# Reading a minibinder interface, swap by swap

The target is a thioredoxin domain-containing protein from Chlorella, possibly just one domain of it.

Target sequence: MGAALSSQGYDGQSQLGAKLASKQPLLVAFMSPQCGLCASLRPALTEVTRQMASSGSNCRTQVAFLNAQQDKLWAPEMLAFSIETVPCFVLLDSSGRAVCKTPPPRGRQQMEAALREMAEHADTLARR

Our starting point is an 85-residue minibinder: MSEEEKEMYKIMDKYAKKILKLAEEKPAEEYAEIVILIYPLRLKFFSELSDNFDMKNPKTKKIIKKVYNEFLEFSHDVVEAKANQ

Here is the predicted structure of the unmutated complex.
């Protein structure tokens, strides 16, 4: 997708729809630009994204970045996944069904570990 | 079941029928187009629920969440069936 993303590296609805159509697992990241913990997780998220892209599987888990401050835009997803705090990551299988969600954030190390576990789960889903 | 919940399921049935029609009309080779067209239907269903029922009422919101998640599960079943054809 081009450099004209609506919120500097965040996906819009059409981009999410296209990623849902990929037949791949999808990691959905609910984050906020004004969230310090979200900012501190960017290196780990980048690493996980690279790891999923280079896993050697035939499938590549997609990543969607949703700006949780756009609460009217994402109300359907946030209600469906019970998104109450950010950062929050939800793993969807290749049919779009939510299979797991990270726990409430308590700190960077806890969320980094949760994110790495989710990436391993995504690799397993990609091989099925 | 409350009259409010019955009305929500009537709305759901309208959109579920649209999804089934889409899936019947398009071959499995058009999987990506089916998913792309289903996603706006999910959003329209949610919008109709939020427009006709009070999302600020916690009891009503809980029912909406239940009905919406049932619709999503139905939608995923349709998508999954297409992927496996």
């Amino acid at each position: 997708m081009g450099a004209a993303l609506s919120s500097q590296g965040y996906d819009g609805q059409s981009q999410l729809g296209a990623k849902l159509a990929s037949k791949q697992p999808l990691l959905v990241a609910f984050m906020s630009p004004q969230c310090g913990l979200c900012a501190s997780l960017r290196p780990a998220l980048t690493e996980v994204t690279r790891q999923m892209a280079s896993s050697g599987s035939n499938c590549r888990t997609q990543v969607a970045f949703l700006n949780a401050q756009q609460d009217k835009l994402w109300a359907p997803e946030m209600l469906a996944f019970s998104i109450e705090t950010v950062p929050c990551f939800v793993l969807l299988d290749s049919s779009g069904r939510a299979v797991c969600k990270t726990p409430p954030p308590r700190g960077r190390q806890q969320m980094e570990a949760a994110l790495r576990e989710m990436a391993e789960h995504a690799d397993t889903l990609a091989r099925r | 079941m409350s009259e409010e919940e019955k009305e929500m399921y009537k709305i759901m049935d309208k959109y579920a029928k649209k999804i089934l029609k889409l899936a019947e009309e398009k071959p499995a080779e058009e999987y990506a187009e089916i998913v792309i067209l289903i996603y706006p239907l999910r959003l329209k269903f949610f919008s109709e629920l939020s427009d006709n029922f009070d999302m600020k009422n916690p009891k009503t919101k809980k029912i909406i969440k239940k009905v919406y998640n049932e619709f999503l599960e139905f939608s995923h079943d349709v998508v999954e069936a297409k992927a496996n054809q």

The site on the target includes a helical stretch from Q13 to A21, another from L73 to A80, and nearby loops carrying K23, S82 and S94 to R97. The binder meets it with its second and third helices. Every structure and binding change here comes from a computer prediction, and none is measured. Each design builds on the best design so far, and swaps always refer to binder residues.

## The R97 loop and the surface around Q13

The binder's H76, on helix 3, lies against the target's G96 and R97 and hydrogen-bonds to the backbone of S95 and G96. Would H76F make binding worse or better?

Much worse, the prediction says. Phenylalanine still rests against G96 and R97, and the binder's Y39 gains some packing with the target's E77, but the backbone hydrogen bonds are gone. This loop probably needs the polar nitrogens of the histidine ring.

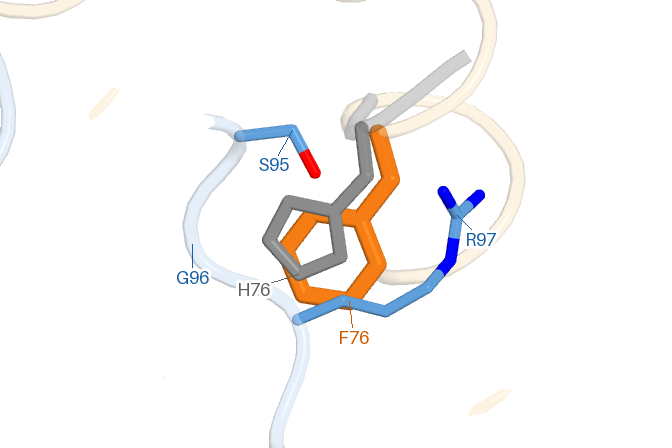
H76F beside the target's S95, G96 and R97, with the old side chain gray, the new one orange and target residues blue. The close-ups each come from a single predicted structure, whose polar contacts are dashed; the text follows the consensus of the predictions, so the two can differ.

Next door, the binder's D77 forms a salt bridge with the target's R97. What's your call on D77N: keep, cut or indifferent?

Keep; predicted binding improves, and this becomes the best design so far. Asparagine holds R97 with a hydrogen bond instead. The binder's E73 and E80 already pair with that arginine, so a neutral partner may ease the crowding of negative charge.

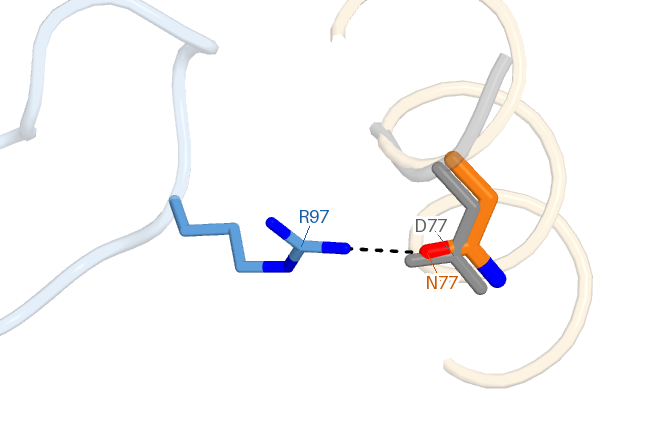
D77N with the target's R97.

On helix 2, L43 touches the target's P76, while on helix 3, E80 pairs with the target's R97. Do L43R and E80D together give a stronger binder, a weaker one or no change?

A stronger binder, as modelled, and both swaps carry forward. R43 lies along the target's Q13 and L73, hydrogen-bonds to Q13 and the L73 backbone, and forms a salt bridge with E77. D80 retains the bridge to R97. The arginine's new polar contacts are a tempting explanation, but neither swap is tested alone.

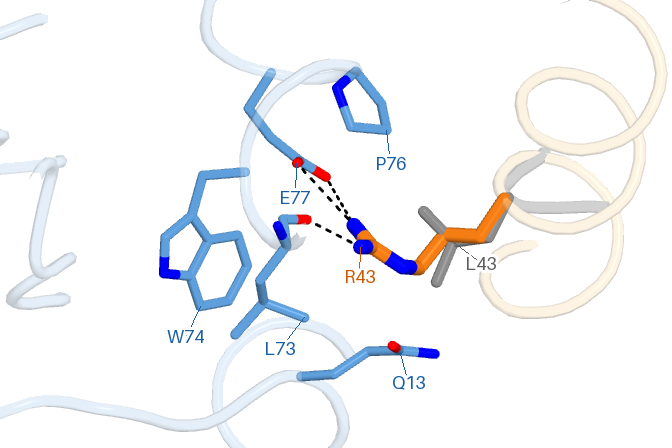
L43R among the target's Q13, L73, W74, P76 and E77.

## The rim and the helical face

The binder's Y31, on helix 2, leans on the target's K23, and its L72, on helix 3, only grazes A80. Would Y31K with L72M hurt or help?

The pair is predicted to hurt badly. K31 leaves K23 and merely brushes S95, while M72 stays marginal. The binder's Y39 also loses touch with Q13 and L16, and its F46 with L79. A lysine near the target's K23 could be repelled, though the methionine may share the blame.

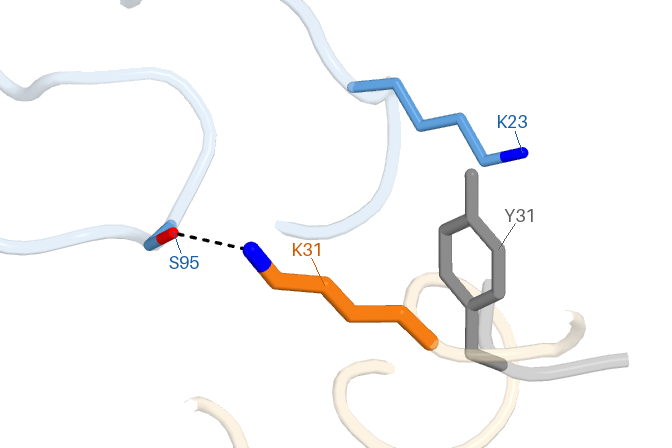
Y31K near the target's K23 and S95.

F46, on the binder's helix 2, covers the target's A75, P76 and L79. Keep F46S, cut it or shrug?

Cut; expected binding falls sharply. The model can no longer place the binder with confidence, so there are no new contacts to read. A small, polar serine presumably leaves this hydrophobic patch uncovered.

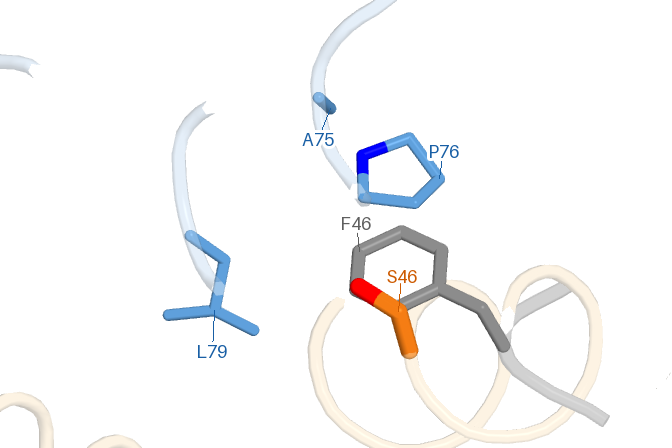
F46S with the target's A75, P76 and L79.

The binder's N69, on helix 3, makes only glancing contact with the target's A80. Which bin does N69Y belong in: stronger, weaker or unchanged?

Far weaker, by prediction. The tyrosine finds no lasting partner. Elsewhere, the binder's K61 loses L79, and its H76 trades a backbone hydrogen bond at S95 for one at G96. The bulky ring may nudge helix 3 out of position.

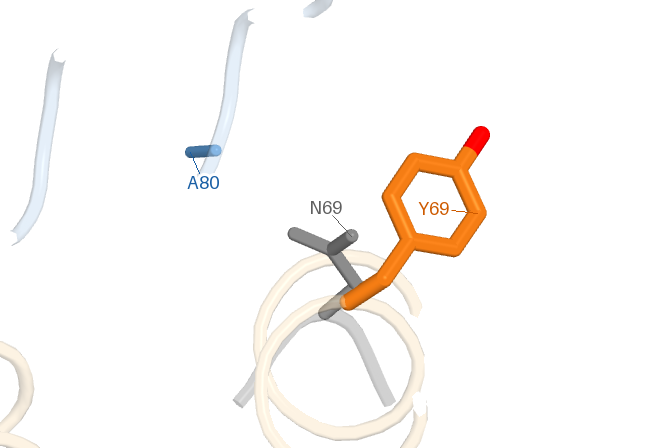
N69Y near the target's A80.

The binder's R43 links the target's Q13, L73 and E77. Is the design worse or better with R43P?

Far worse in the model, which finds no reliable arrangement for the complex. Proline cannot make arginine's polar contacts, and it lacks the backbone NH a helix relies on, so it may also distort helix 2.

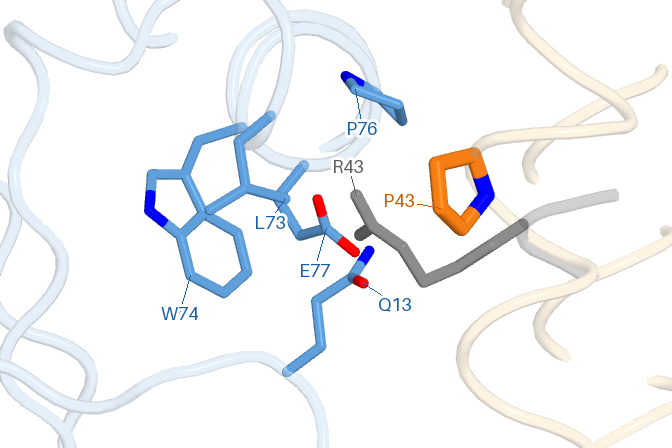
R43P among the target's Q13, L73, W74, P76 and E77.

The binder's Y31 rests against the target's K23, and its K65, on helix 3, lies along L79 and hydrogen-bonds to S82. Should we keep Y31W with K65R, cut it or call it even?

Cut; computed binding drops steeply. W31 still meets K23 and R65 still meets L79, but the S82 hydrogen bond disappears. That loss may matter, although the larger ring at 31 cannot be ruled out.

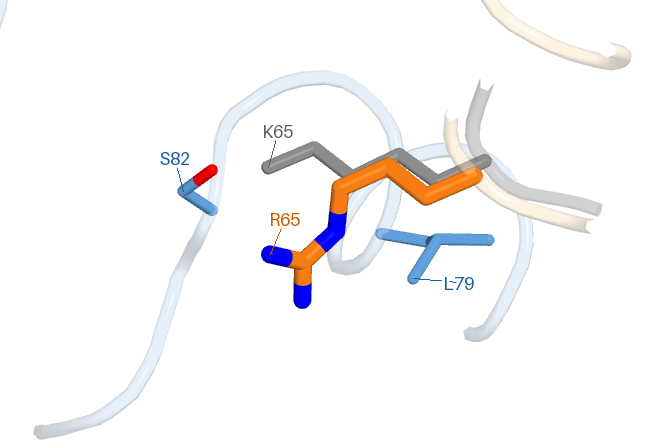
K65R beside the target's L79 and S82.

The binder's A32, on helix 2, just reaches the target's A21. Is A32Y stronger, weaker or no different?

Weaker, according to the prediction. Tyrosine makes fuller contact with A21, so the contacts alone don't explain the decline. A large ring may simply fit poorly where two helices pass closely.

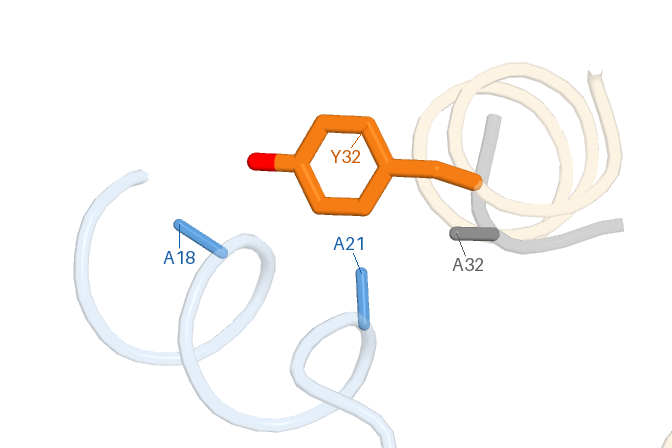
A32Y beside the target's A18 and A21.

## The P76 patch and the G17 helix

Back to the binder's F46, which spans the target's A75, P76 and L79. Would F46L be worse or better?

Predicted binding is much worse. Leucine retains P76 and L79 but misses A75. The binder's K61 also slips off L79, and its Y68 off P76. Hydrophobicity alone seems insufficient here without the broad, flat ring.

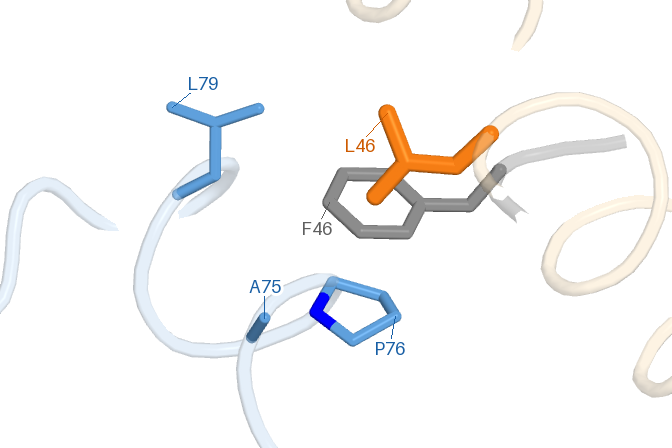
F46L against the target's A75, P76 and L79.

What about F46M, at that same patch, combined with L72M, where the binder's leucine skims the target's A80: keep, cut or indifferent?

Cut; modelled binding worsens greatly. M46 touches P76 and L79 but not A75, and M72 has no consistent contact. The binder's H76 loses its hold on S95 and G96. This echoes the leucine result at 46, though the two swaps can't be separated.

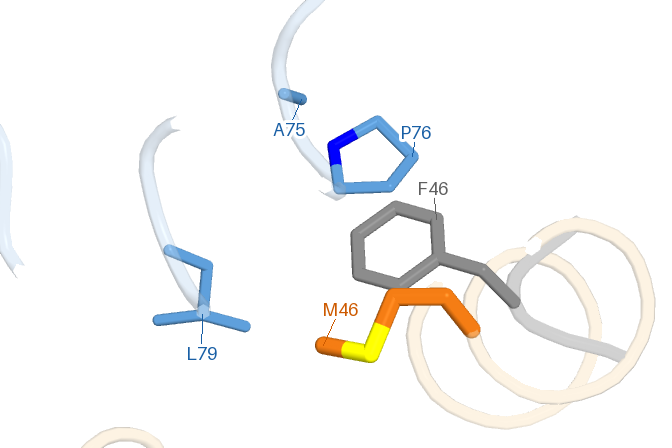
F46M against the target's A75, P76 and L79.

The binder's I36, on helix 2, sits against the target's A21, and its E73, on helix 3, forms a salt bridge with R97. Where do you sort I36L with E73P: stronger, weaker or unchanged?

Much weaker, as computed. L36 reaches G17 as well as A21, but P73 gives up the salt bridge, and the binder's K61 loses L79. A proline within a helix is the likelier culprit, though it isn't tested separately.

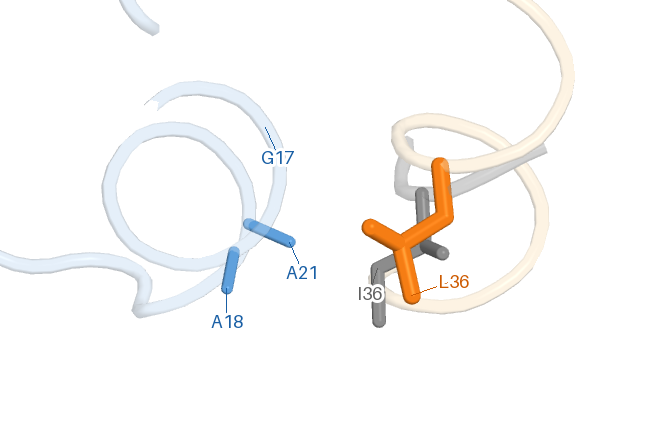
I36L near the target's G17, A18 and A21.

The binder's Y39, on helix 2, lies across the target's Q13, L16, G17 and L20 and hydrogen-bonds to E77. Does Y39F make things worse or better?

Neither; predicted binding is about the same, and tyrosine stays. Phenylalanine preserves the packing and drops the hydrogen bond. The ring appears to do most of the work, perhaps because the binder's R43 already engages E77.

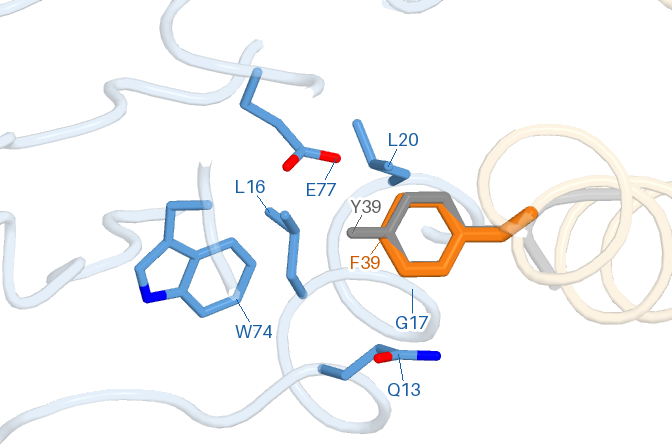
Y39F among the target's Q13, L16, G17, L20, W74 and E77.

## Along helix 3 and around L79

The binder's Y68, on helix 3, covers the target's P76 and A80. Is Y68M one to keep, to cut or to shrug at?

Cut; expected binding is far poorer, and the model cannot settle on how the proteins meet. Aromatic rings often stack well against proline, and a flexible methionine may be unable to replace that surface.

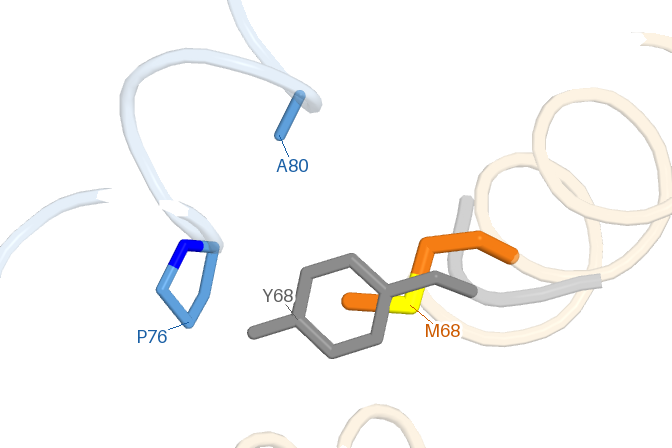
Y68M beside the target's P76 and A80.

The binder's V79, late in helix 3, touches the target's S95 in the starting design but by now has no stable contact. Is V79T stronger, weaker or the same?

Stronger in the prediction, making it the best design so far. Threonine has no stable target contact either, so the interface offers no direct explanation. A polar group may suit this spot better.

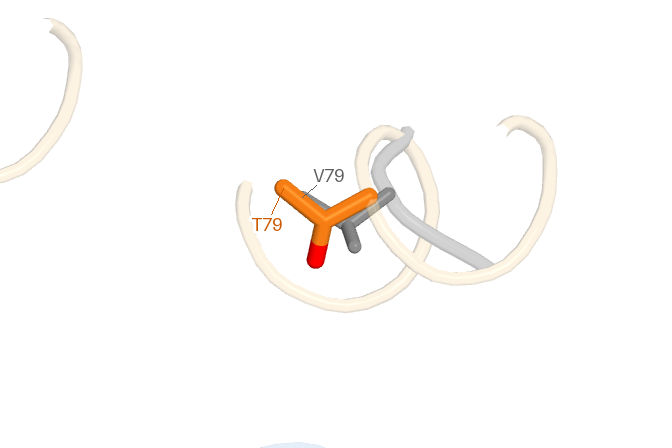
V79T, with no target residue close enough to draw.

The binder's F46 rests on the target's A75, P76 and L79, while its I64, on helix 3, brushes L79. Would F46Y with I64V hurt or help?

Neither; computed binding is roughly level, and the pair is not carried forward. Y46 covers the same patch, including A75, and V64 remains peripheral. This fits the idea that position 46 needs an aromatic ring.

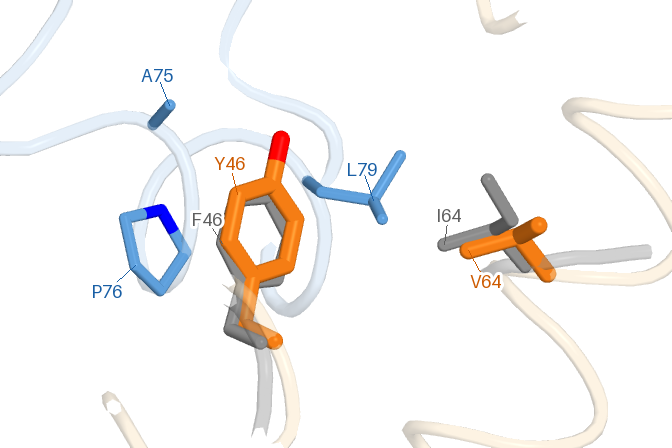
F46Y and I64V with the target's A75, P76 and L79.

And your call on F46K, which replaces the ring over the target's A75, P76 and L79 with a lysine?

Cut; predicted binding plunges, and no trustworthy model of the complex emerges. Lysine lacks the ring and probably brings a charge onto a nonpolar surface.

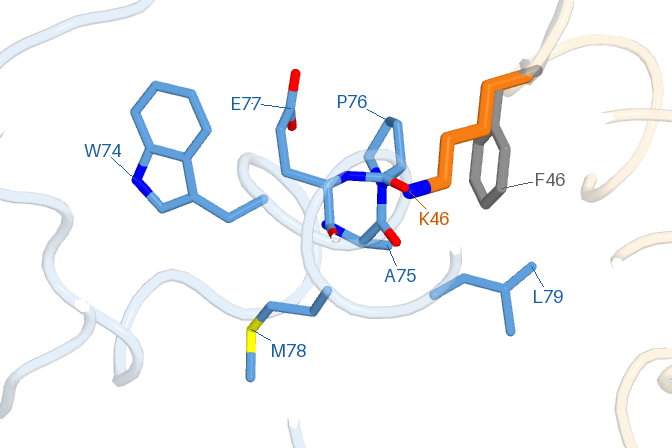
F46K laid onto the earlier design's pose, beside the target's W74, A75, P76, E77, M78 and L79.

The binder's K65 runs along the target's L79 and hydrogen-bonds to S82. Does K65L bind more strongly, more weakly or just the same?

More weakly, the model says. Leucine keeps L79 but cannot bond to S82, while the binder's K61 loses L79 and its Y68 loses A80. The earlier design with arginine here also lost the S82 bond, suggesting that lysine's tip is useful.

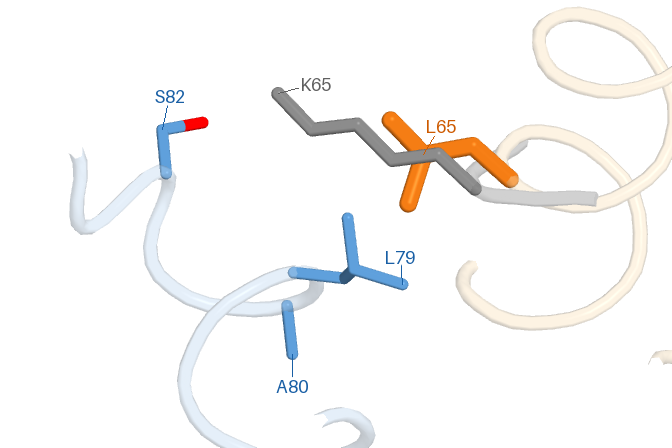
K65L beside the target's L79, A80 and S82.

## The whole interface

The best design overall carries L43R, D77N, V79T and E80D. Its interface is modelled with confidence, and its predicted binding is far better than the starting design's.

Final sequence: MSEEEKEMYKIMDKYAKKILKLAEEKPAEEYAEIVILIYPLRRKFFSELSDNFDMKNPKTKKIIKKVYNEFLEFSHNVTDAKANQ

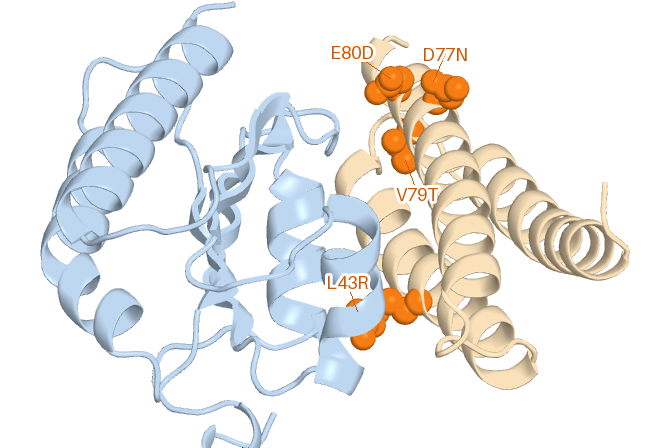
The final complex, with the target pale blue, the binder pale orange and side chains that differ from the start shown as orange spheres.

What does this target want? The predictions favor aromatic rings at binder positions 39, 46 and 68: one across the target's L16, G17 and L20, and two on the patch around P76. Phenylalanine and tyrosine both look acceptable at 39, and probably at 46. V35 and I36 add hydrophobic contact around the target's A21, and Y31 is best left against K23.

Around that core, the favored polar residues are arginine at 43 for the target's Q13, L73 and E77, lysine at 65 for L79 and S82, and histidine at 76 for the loop backbone. The target's R97 is best served by the mix of acidic E73 and D80 with neutral N77, and threonine is preferred to valine at 79.

The predictions argue against non-aromatic residues at 46, methionine at 68, prolines in the binding helices, bulky tyrosines at 32 or 69, and nonpolar replacements for the hydrogen-bonding side chains at 65 and 76.